Interviewer: Which surface does this minibinder cover on its target, a DUF2188 domain-containing protein from an unclassified Phenylobacterium?

The target sequence is MAKYAVFTIGQLWSLHSSEGWTRAYPTRAAAMAAAAEALTNEDEDSELHLQDETGFLVKARIENFLHP

The 82-residue starting binder is SNKELHVMHVGPAEPGGRYDMSVILSEDEDPTDFSNARVFSFELKSKKKLDKAVKILQDYKDNGKLITVDELYEIVEEINNQ

In silico complex, binder last:
Amino acid sequence: MAKYAVFTIGQLWSLHSSEGWTRAYPTRAAAMAAAAEALTNEDEDSELHLQDETGFLVKARIENFLHP
Amino acid sequence: SNKELHVMHVGPAEPGGRYDMSVILSEDEDPTDFSNARVFSFELKSKKKLDKAVKILQDYKDNGKLITVDELYEIVEEINNQ
């Protein structure tokens, strides 16, 4: 059951999995879309964390991405 | 400010970008718990320096060696000034 983080690196946006892999995307929207897709493939206990303005990862509300 | 933290992730940007590196440090030893994690970003001055920085910090992660924020910045600064 993987957890995900989205954050910036240089000019790119990264999607990082608690399983250890990272993928980069050209925009935040692309990274967020990939995160949403990854979350639909996970159990309801999966989490998404987003980078705030100071660099801390903050748990996001993902209710619209969790389907019974 | 000098709290010892776990290296949760070290990764360069994808090929084709600048020599950017991200580091995730956490108060929690659990690599799946992002609740107390913070992302730091650095630009290294060359591919060789990026690879060296990634290798050093990956060794911290692999060996469970703790690091402070000050140490992280010092490591990167030292590498960039070589």
């Amino acid at each position: 059951m993987a957890k995900y983080a989205v954050f910036t690196i240089g000019q790119l946006w990264s999607l990082h999995s608690s399983e250890g892999w990272t993928r980069a995307y050209p925009t935040r929207a692309a990274a967020m879309a990939a995160a949403a897709e990854a979350l639909t493939n996970e159990d309801e206990d999966s989490e998404l964390h987003l980078q705030d303005e100071t660099g801390f990862l903050v748990k996001a509300r993902i209710e619209n991405f969790l389907h019974p | 400010s000098n709290k010892e933290l776990h290296v949760m992730h070290v990764g360069p940007a994808e090929p084709g970008g600048r020599y950017d590196m991200s580091v995730i440090l956490s108060e929690d030893e659990d690599p799946t718990d992002f609740s107390n994690a913070r992302v730091f970003s650095f630009e290294l001055k060359s591919k060789k320096k990026l690879d060296k920085a990634v290798k050093i910090l990956q060794d911290y992660k692999d060996n469970g060696k703790l690091i402070t924020v000050d140490e992280l910045y010092e490591i990167v600064e030292e590498i960039n000034n070589q």

Designer: It covers a set of strands and their adjoining loops, including the target's Phe7, Ile9, His16 and Leu57. The structures and every effect on binding are computational calls, not measurements. Each mutant is compared with the baseline, the best design so far.

Interviewer: I'm tempted to drop the mutant with A13N, E14L, F34I and R38V. Would I miss a better binder?

Designer: No, predicted binding declines sharply, with no reliable pose. In the baseline, Ala13 packs on the target's Ile9, Glu14 grazes its Ala24, and Arg38 hydrogen-bonds to its Thr54 backbone. The binder's Phe34 reaches from a loop to the target's Lys3, Tyr4, Ala5, His16, Ser18, His49 and Leu57. Isoleucine may not span that patch, but four substitutions share the blame.

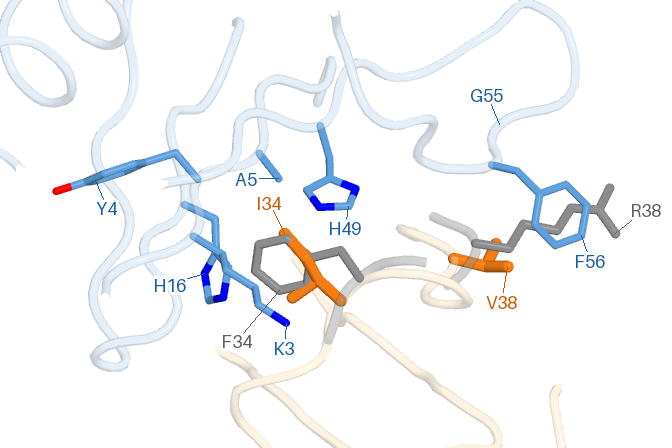
F34I and R38V near the target's Ala5, His16, His49 and Phe56, with old side chains gray, new ones orange and target residues blue. Only one of the repeated predictions is pictured each time, with dashes for its possible hydrogen bonds; the text goes by what most predictions agree on, which may be fewer bonds.

Interviewer: So if I introduce D20M and A37Y, does binding go down?

Designer: Yes, it is predicted to drop steeply, and no dependable complex forms. The binder's Asp20 normally rests against the target's Ile9 and Gly10, while Ala37 makes a backbone hydrogen bond with the target's Leu57. Tyrosine might crowd that pairing, though its effect isn't isolated.

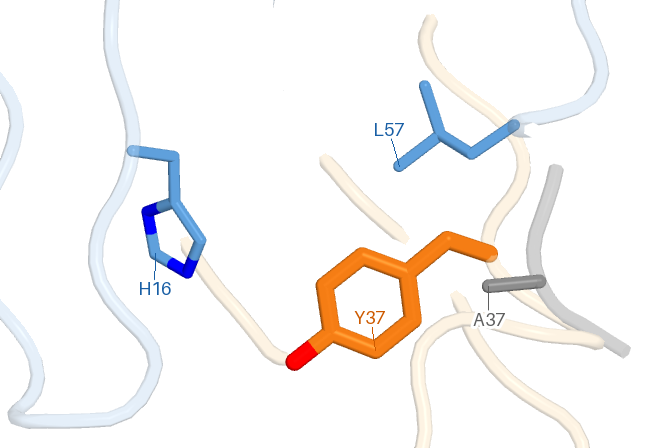
A37Y with the target's His16 and Leu57.

Interviewer: Predict the outcome of E14V with A37I on complex formation.

Designer: It is predicted to be strongly disfavoured, leaving the pose uncertain. The binder's Glu14, on its first strand, has little contact to lose. That casts suspicion on a branched side chain at 37, beside the backbone link, without clearing the valine.

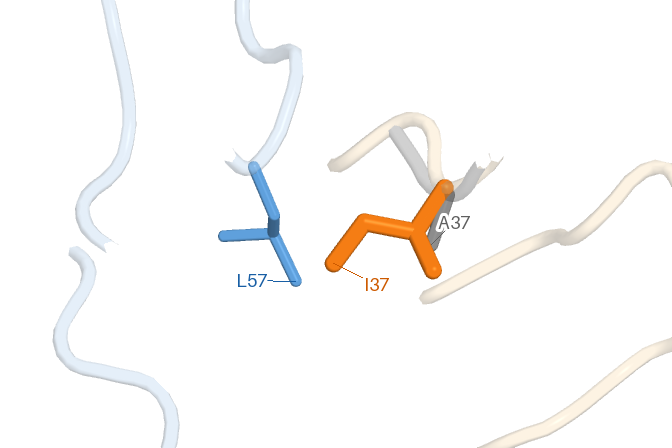
A37I near the target's Leu57, with the mutant laid onto the baseline pose.

Interviewer: Consider M8N. Does it raise, lower or preserve binding?

Designer: It raises predicted binding and becomes the baseline. Met8, on the binder's first strand, has no steady contact, and asparagine only brushes the target's His16. Elsewhere, the binder's Arg18 gains packing on the target's Gln11, and its Ser22 on the target's Phe7. I infer an indirect benefit, perhaps from how the strands settle.

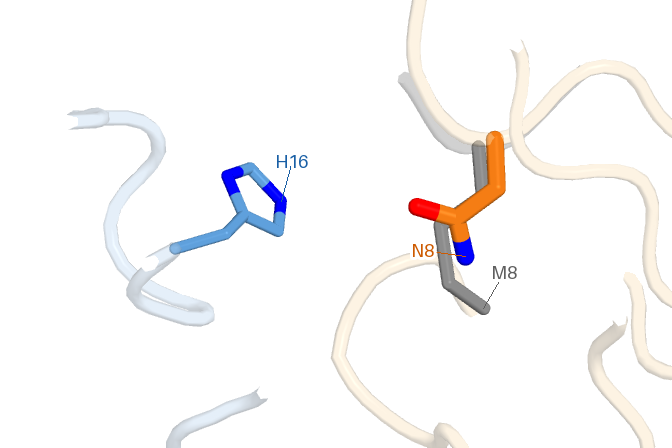
M8N beside the target's His16.

Interviewer: Should S22A with A37R be considered a downgrade?

Designer: Yes, a large predicted downgrade. Arg37 keeps the backbone bond to the target's Leu57 and adds packing there. On the binder's second strand, Ala22 still touches the target's Ile9 but loses Phe7. Other contacts shift too: the binder's Pro15 leaves the target's Leu12, and its Asp20 leaves Gly10. The new contacts apparently don't compensate.

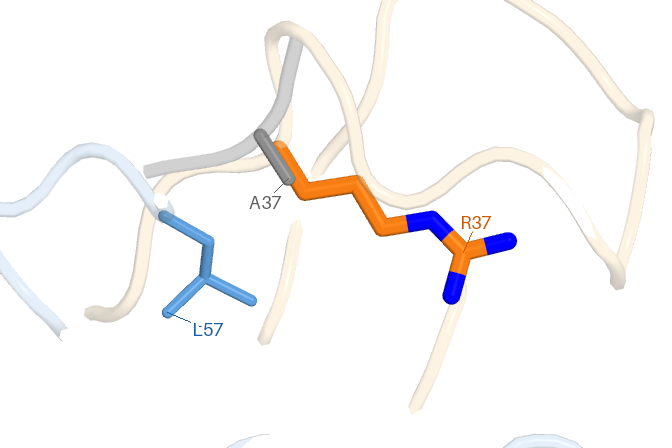
A37R beside the target's Leu57.

Interviewer: I'm inclined to leave out R38M. Would that mean missing a better binder?

Designer: No, expected binding falls a long way. Arg38, on the binder's third strand, hydrogen-bonds to the target's Thr54 backbone and packs on its Gly55 and Phe56. Methionine retains only Phe56, and the packing gained with M8N disappears. Methionine is long but cannot donate a side-chain hydrogen bond, so arginine's polar tip seems to matter.

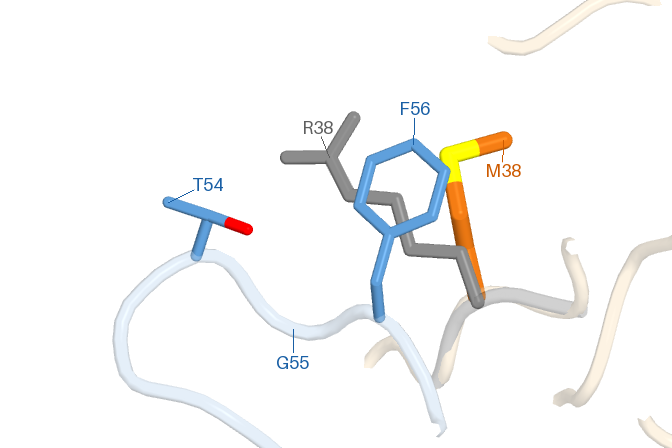
R38M with the target's Thr54, Gly55 and Phe56.

Interviewer: If I introduce D20T, I24M, S35Y and S41H, does binding drop?

Designer: Yes, heavily in the prediction, which finds no convincing placement. Besides Asp20, this alters the binder's Ile24, which packs on the target's Phe7, and Ser41, which hydrogen-bonds to the target's Thr8 backbone. Its Ser35 only skims the target's His49 and Leu57. Rings replacing two small serines may fit badly, but I can't separate the causes.

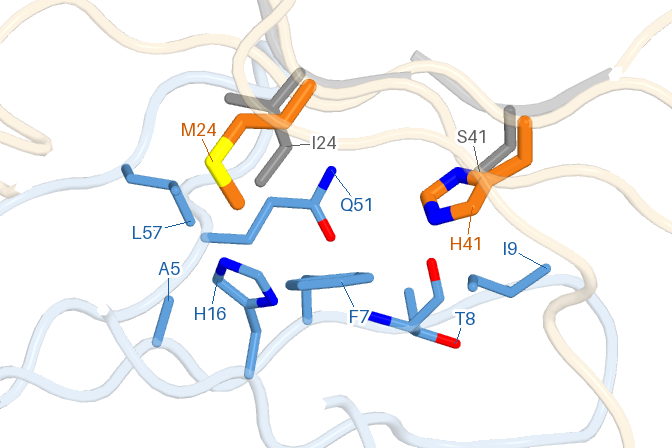
I24M and S41H near the target's Phe7, Thr8, Ile9 and Leu57.

Interviewer: What do you predict for complex formation with G11V, A13L, F34T and S35N?

Designer: It is predicted to be much less favourable, with no trustworthy pose. The binder's Gly11 and Ala13 lie by the target's Ile9, where added bulk could interfere. In the binder's loop, the ring at 34 gives way to a short polar side chain, while 35 has little contact to lose.

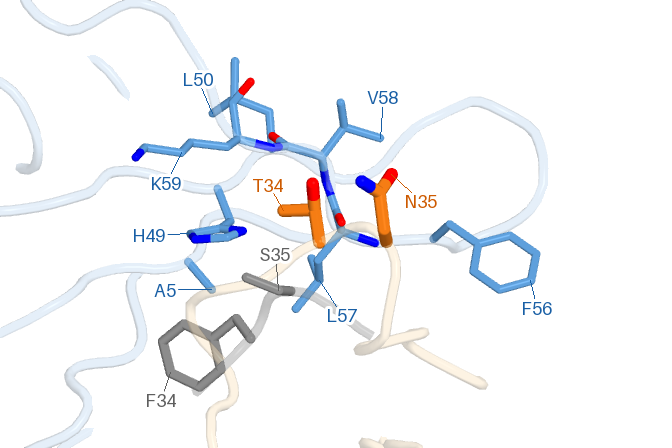
F34T and S35N near the target's Ala5, His49 and Leu57, laid onto the baseline pose.

Interviewer: Consider S22K, F34S, A37G and S41W together. Is binding raised, lowered or preserved?

Designer: Greatly lowered, by prediction, and the binder's position becomes unclear. Lysine brings charge to where Ser22 meets the target's nonpolar Phe7 and Ile9. Tryptophan removes Ser41's hydrogen-bonding hydroxyl, serine removes the ring at 34, and glycine may loosen the backbone pairing at 37. Any could contribute.

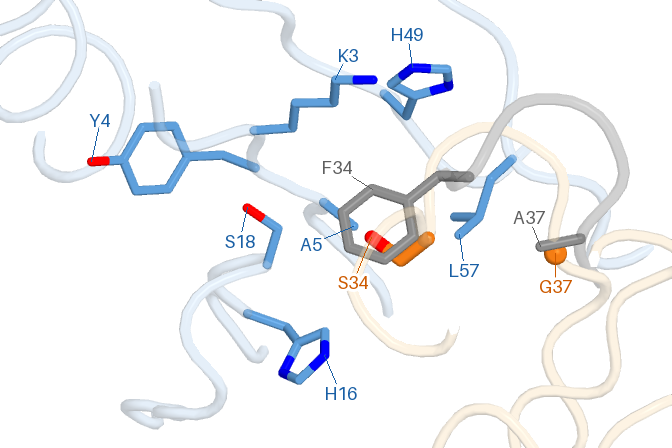
F34S and A37G near the target's Ala5, His16, His49 and Leu57, laid onto the baseline pose.

Interviewer: We would like to know whether F34G is a downgrade from the baseline.

Designer: Yes, a severe one in the prediction. Removing this side chain alone is enough to lose a credible pose. The binder's Phe34 spans the target's Ala5, Leu57, His16 and His49 and their neighbours, so I infer that its broad, flat ring anchors the complex. Glycine may also make the loop floppier.

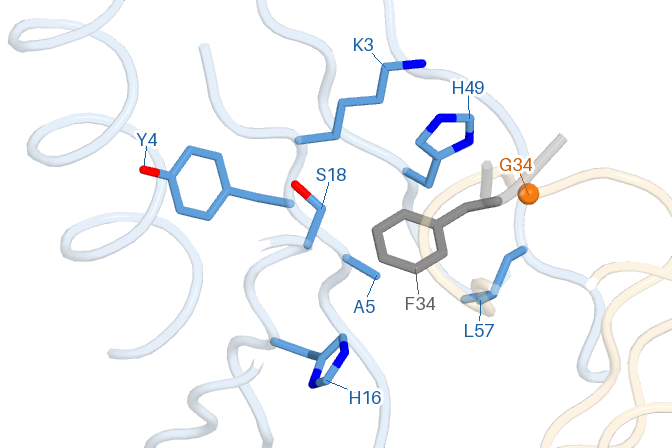
F34G with the target's Lys3, Tyr4, Ala5, His16, Ser18, His49 and Leu57.

Interviewer: Would dropping the mutant with R18K, I24Y, F34L and V39T cost me a better binder?

Designer: No, it is predicted to bind far worse, without a settled pose. The binder's Val39 packs on the target's Phe7 and Leu57 and pairs with its Gly55 backbone, so threonine puts a hydroxyl on a greasy patch. Leucine at 34 is hydrophobic but lacks the ring. The binder's contacts from Arg18 and Ile24 are also at stake.

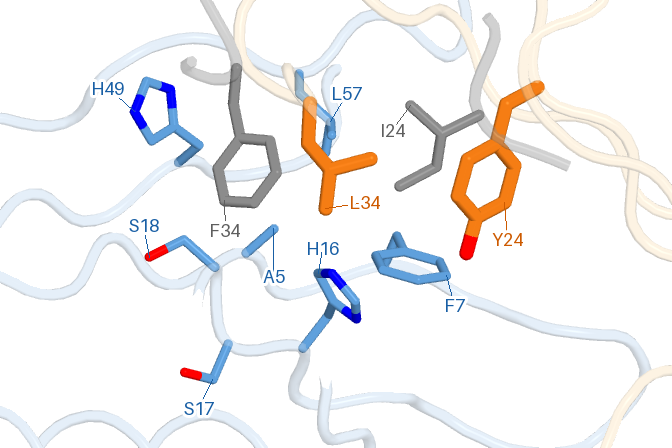
F34L and I24Y near the target's Phe7, His16, His49 and Leu57.

Interviewer: So with I24W, S35G, R38F and V39L, does binding go down?

Designer: Yes, modelled binding plunges and no clear arrangement emerges. The binder's Ile24 and Val39 both touch the target's Phe7, so enlarging both may overfill that space. Phenylalanine at 38 also cannot make arginine's hydrogen bond, which fits the R38M result.

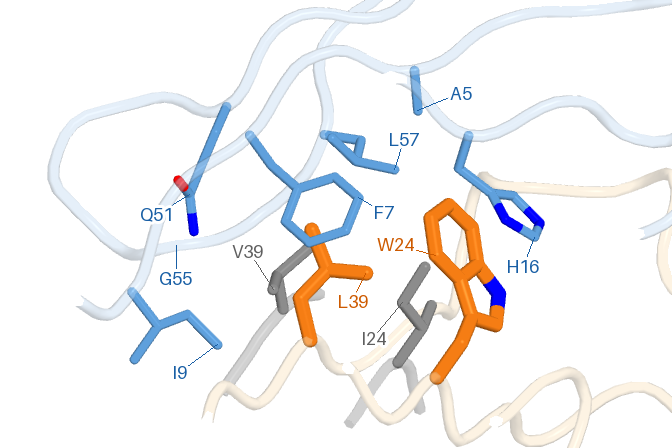
V39L and I24W around the target's Phe7, Gln51, Gly55 and Leu57.

Interviewer: Predict how F34S with A37K affects complex formation.

Designer: It is predicted to be heavily disfavoured, again without a firm pose. Losing the binder's Phe34 ring could suffice, judging from F34G. That leaves little to conclude about lysine beside the target's Leu57.

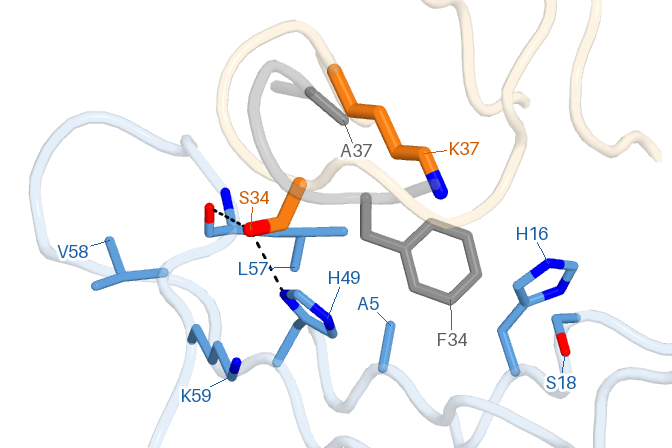
F34S and A37K near the target's His16, His49 and Leu57.

Interviewer: Take D20M, M21L, S22L and T32S. Do they raise, lower or preserve binding?

Designer: They lower predicted binding substantially. The binder's Leu22 keeps the target's Phe7 and Ile9, but Met20 loses Gly10. Position 21 gives up a faint contact, and Ser32 only grazes the target's Ser18, where threonine packed. The binder's Arg38 also loses its hydrogen bond, despite some new packing elsewhere. A greasier second strand doesn't appear to guarantee a better fit.

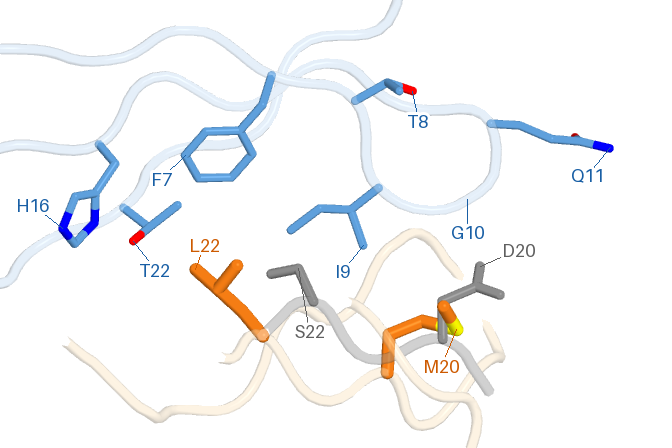
S22L and D20M near the target's Phe7, Ile9 and Gly10.

Interviewer: Should we regard H9A as a downgrade?

Designer: Yes, a major predicted downgrade. His9, on the binder's first strand, packs on the target's His16, whereas alanine merely brushes the target's Ile9. Neighbours pick up contacts, but the binder's Ala13 and Pro15 lose their packing and Ser41 its hydrogen bond. The histidine ring probably helps hold the strand in position.

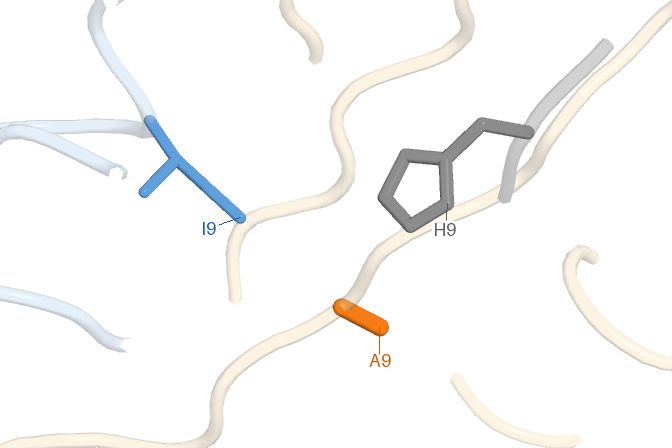
H9A near the target's Ile9, with the baseline binder laid onto the mutant's pose.

Interviewer: I'm tempted to drop P15N with T68S. Would I miss a better binder?

Designer: Yes, keep it. It is predicted to bind better, and both substitutions join M8N in the baseline. The binder's Asn15 packs on the target's Leu12 as proline did, and loop position 68 has no steady contact before or after. The contacts don't explain the gain.

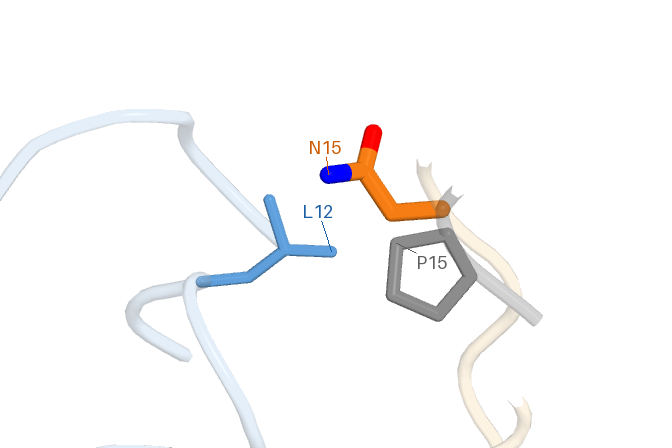
P15N beside the target's Leu12.

Interviewer: And if I introduce H6Y, P12S, N36G and L66K, does binding go down?

Designer: No, predicted binding goes up, and all four are carried forward. The binder's positions 6 and 66 still make no steady contact. Its Ser12 grazes the target's Ile9 as proline did, and Gly36 newly brushes the target's Phe56 and Leu57. Elsewhere, the binder's His9 gains packing on the target's Phe7, Ile24 reaches Leu57, and Ser22 hydrogen-bonds to the Thr8 backbone. The existing interface may seat better, though no single substitution earns the credit.

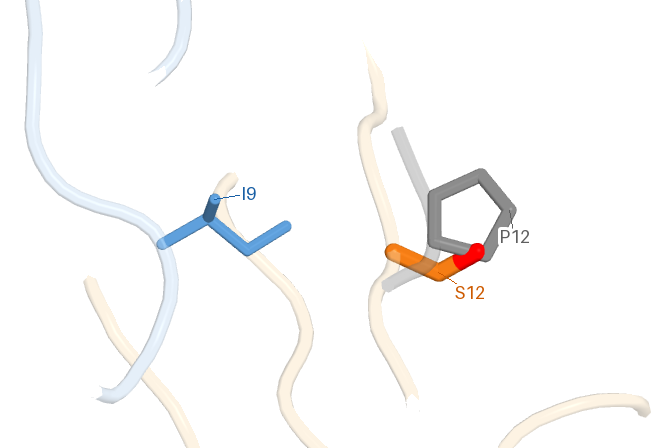
P12S beside the target's Ile9.

Interviewer: Which design is best overall?

Designer: That one, carrying H6Y, M8N, P12S, P15N, N36G, L66K and T68S. It is predicted to bind far better than the start, with a confidently modelled interface.

Its sequence is SNKELYVNHVGSAENGGRYDMSVILSEDEDPTDFSGARVFSFELKSKKKLDKAVKILQDYKDNGKKISVDELYEIVEEINNQ

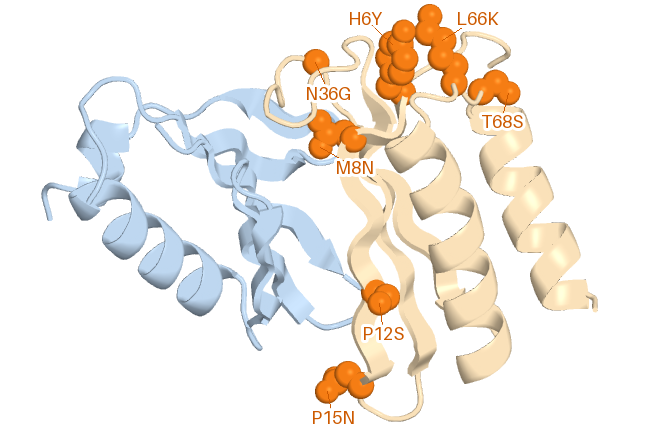
The final complex, with the target pale blue, the binder pale orange and side chains that differ from the start as orange spheres.

Interviewer: What does this target want from a binder?

Designer: The predictions favour three binder side chains, each supported by a single substitution: the Phe34 ring across the patch around the target's Ala5, His16 and His49, the His9 ring against its Phe7 and His16, and Arg38 donating a hydrogen bond to its Thr54 backbone.

With less direct evidence, they favour moderately sized hydrophobic residues, Ile24 and Val39, over the target's Phe7 and Leu57, and compact Ala13, Asp20 and Ser22 around its Ile9. The binder's Ala37 and Val39 supply backbone pairing with the target's Leu57 and Gly55.

They argue against shrinking the rings, removing arginine's polar tip or, more tentatively, adding bulk at the close contacts. The predicted gains come from changes at the margins or away from the interface, with that core left intact.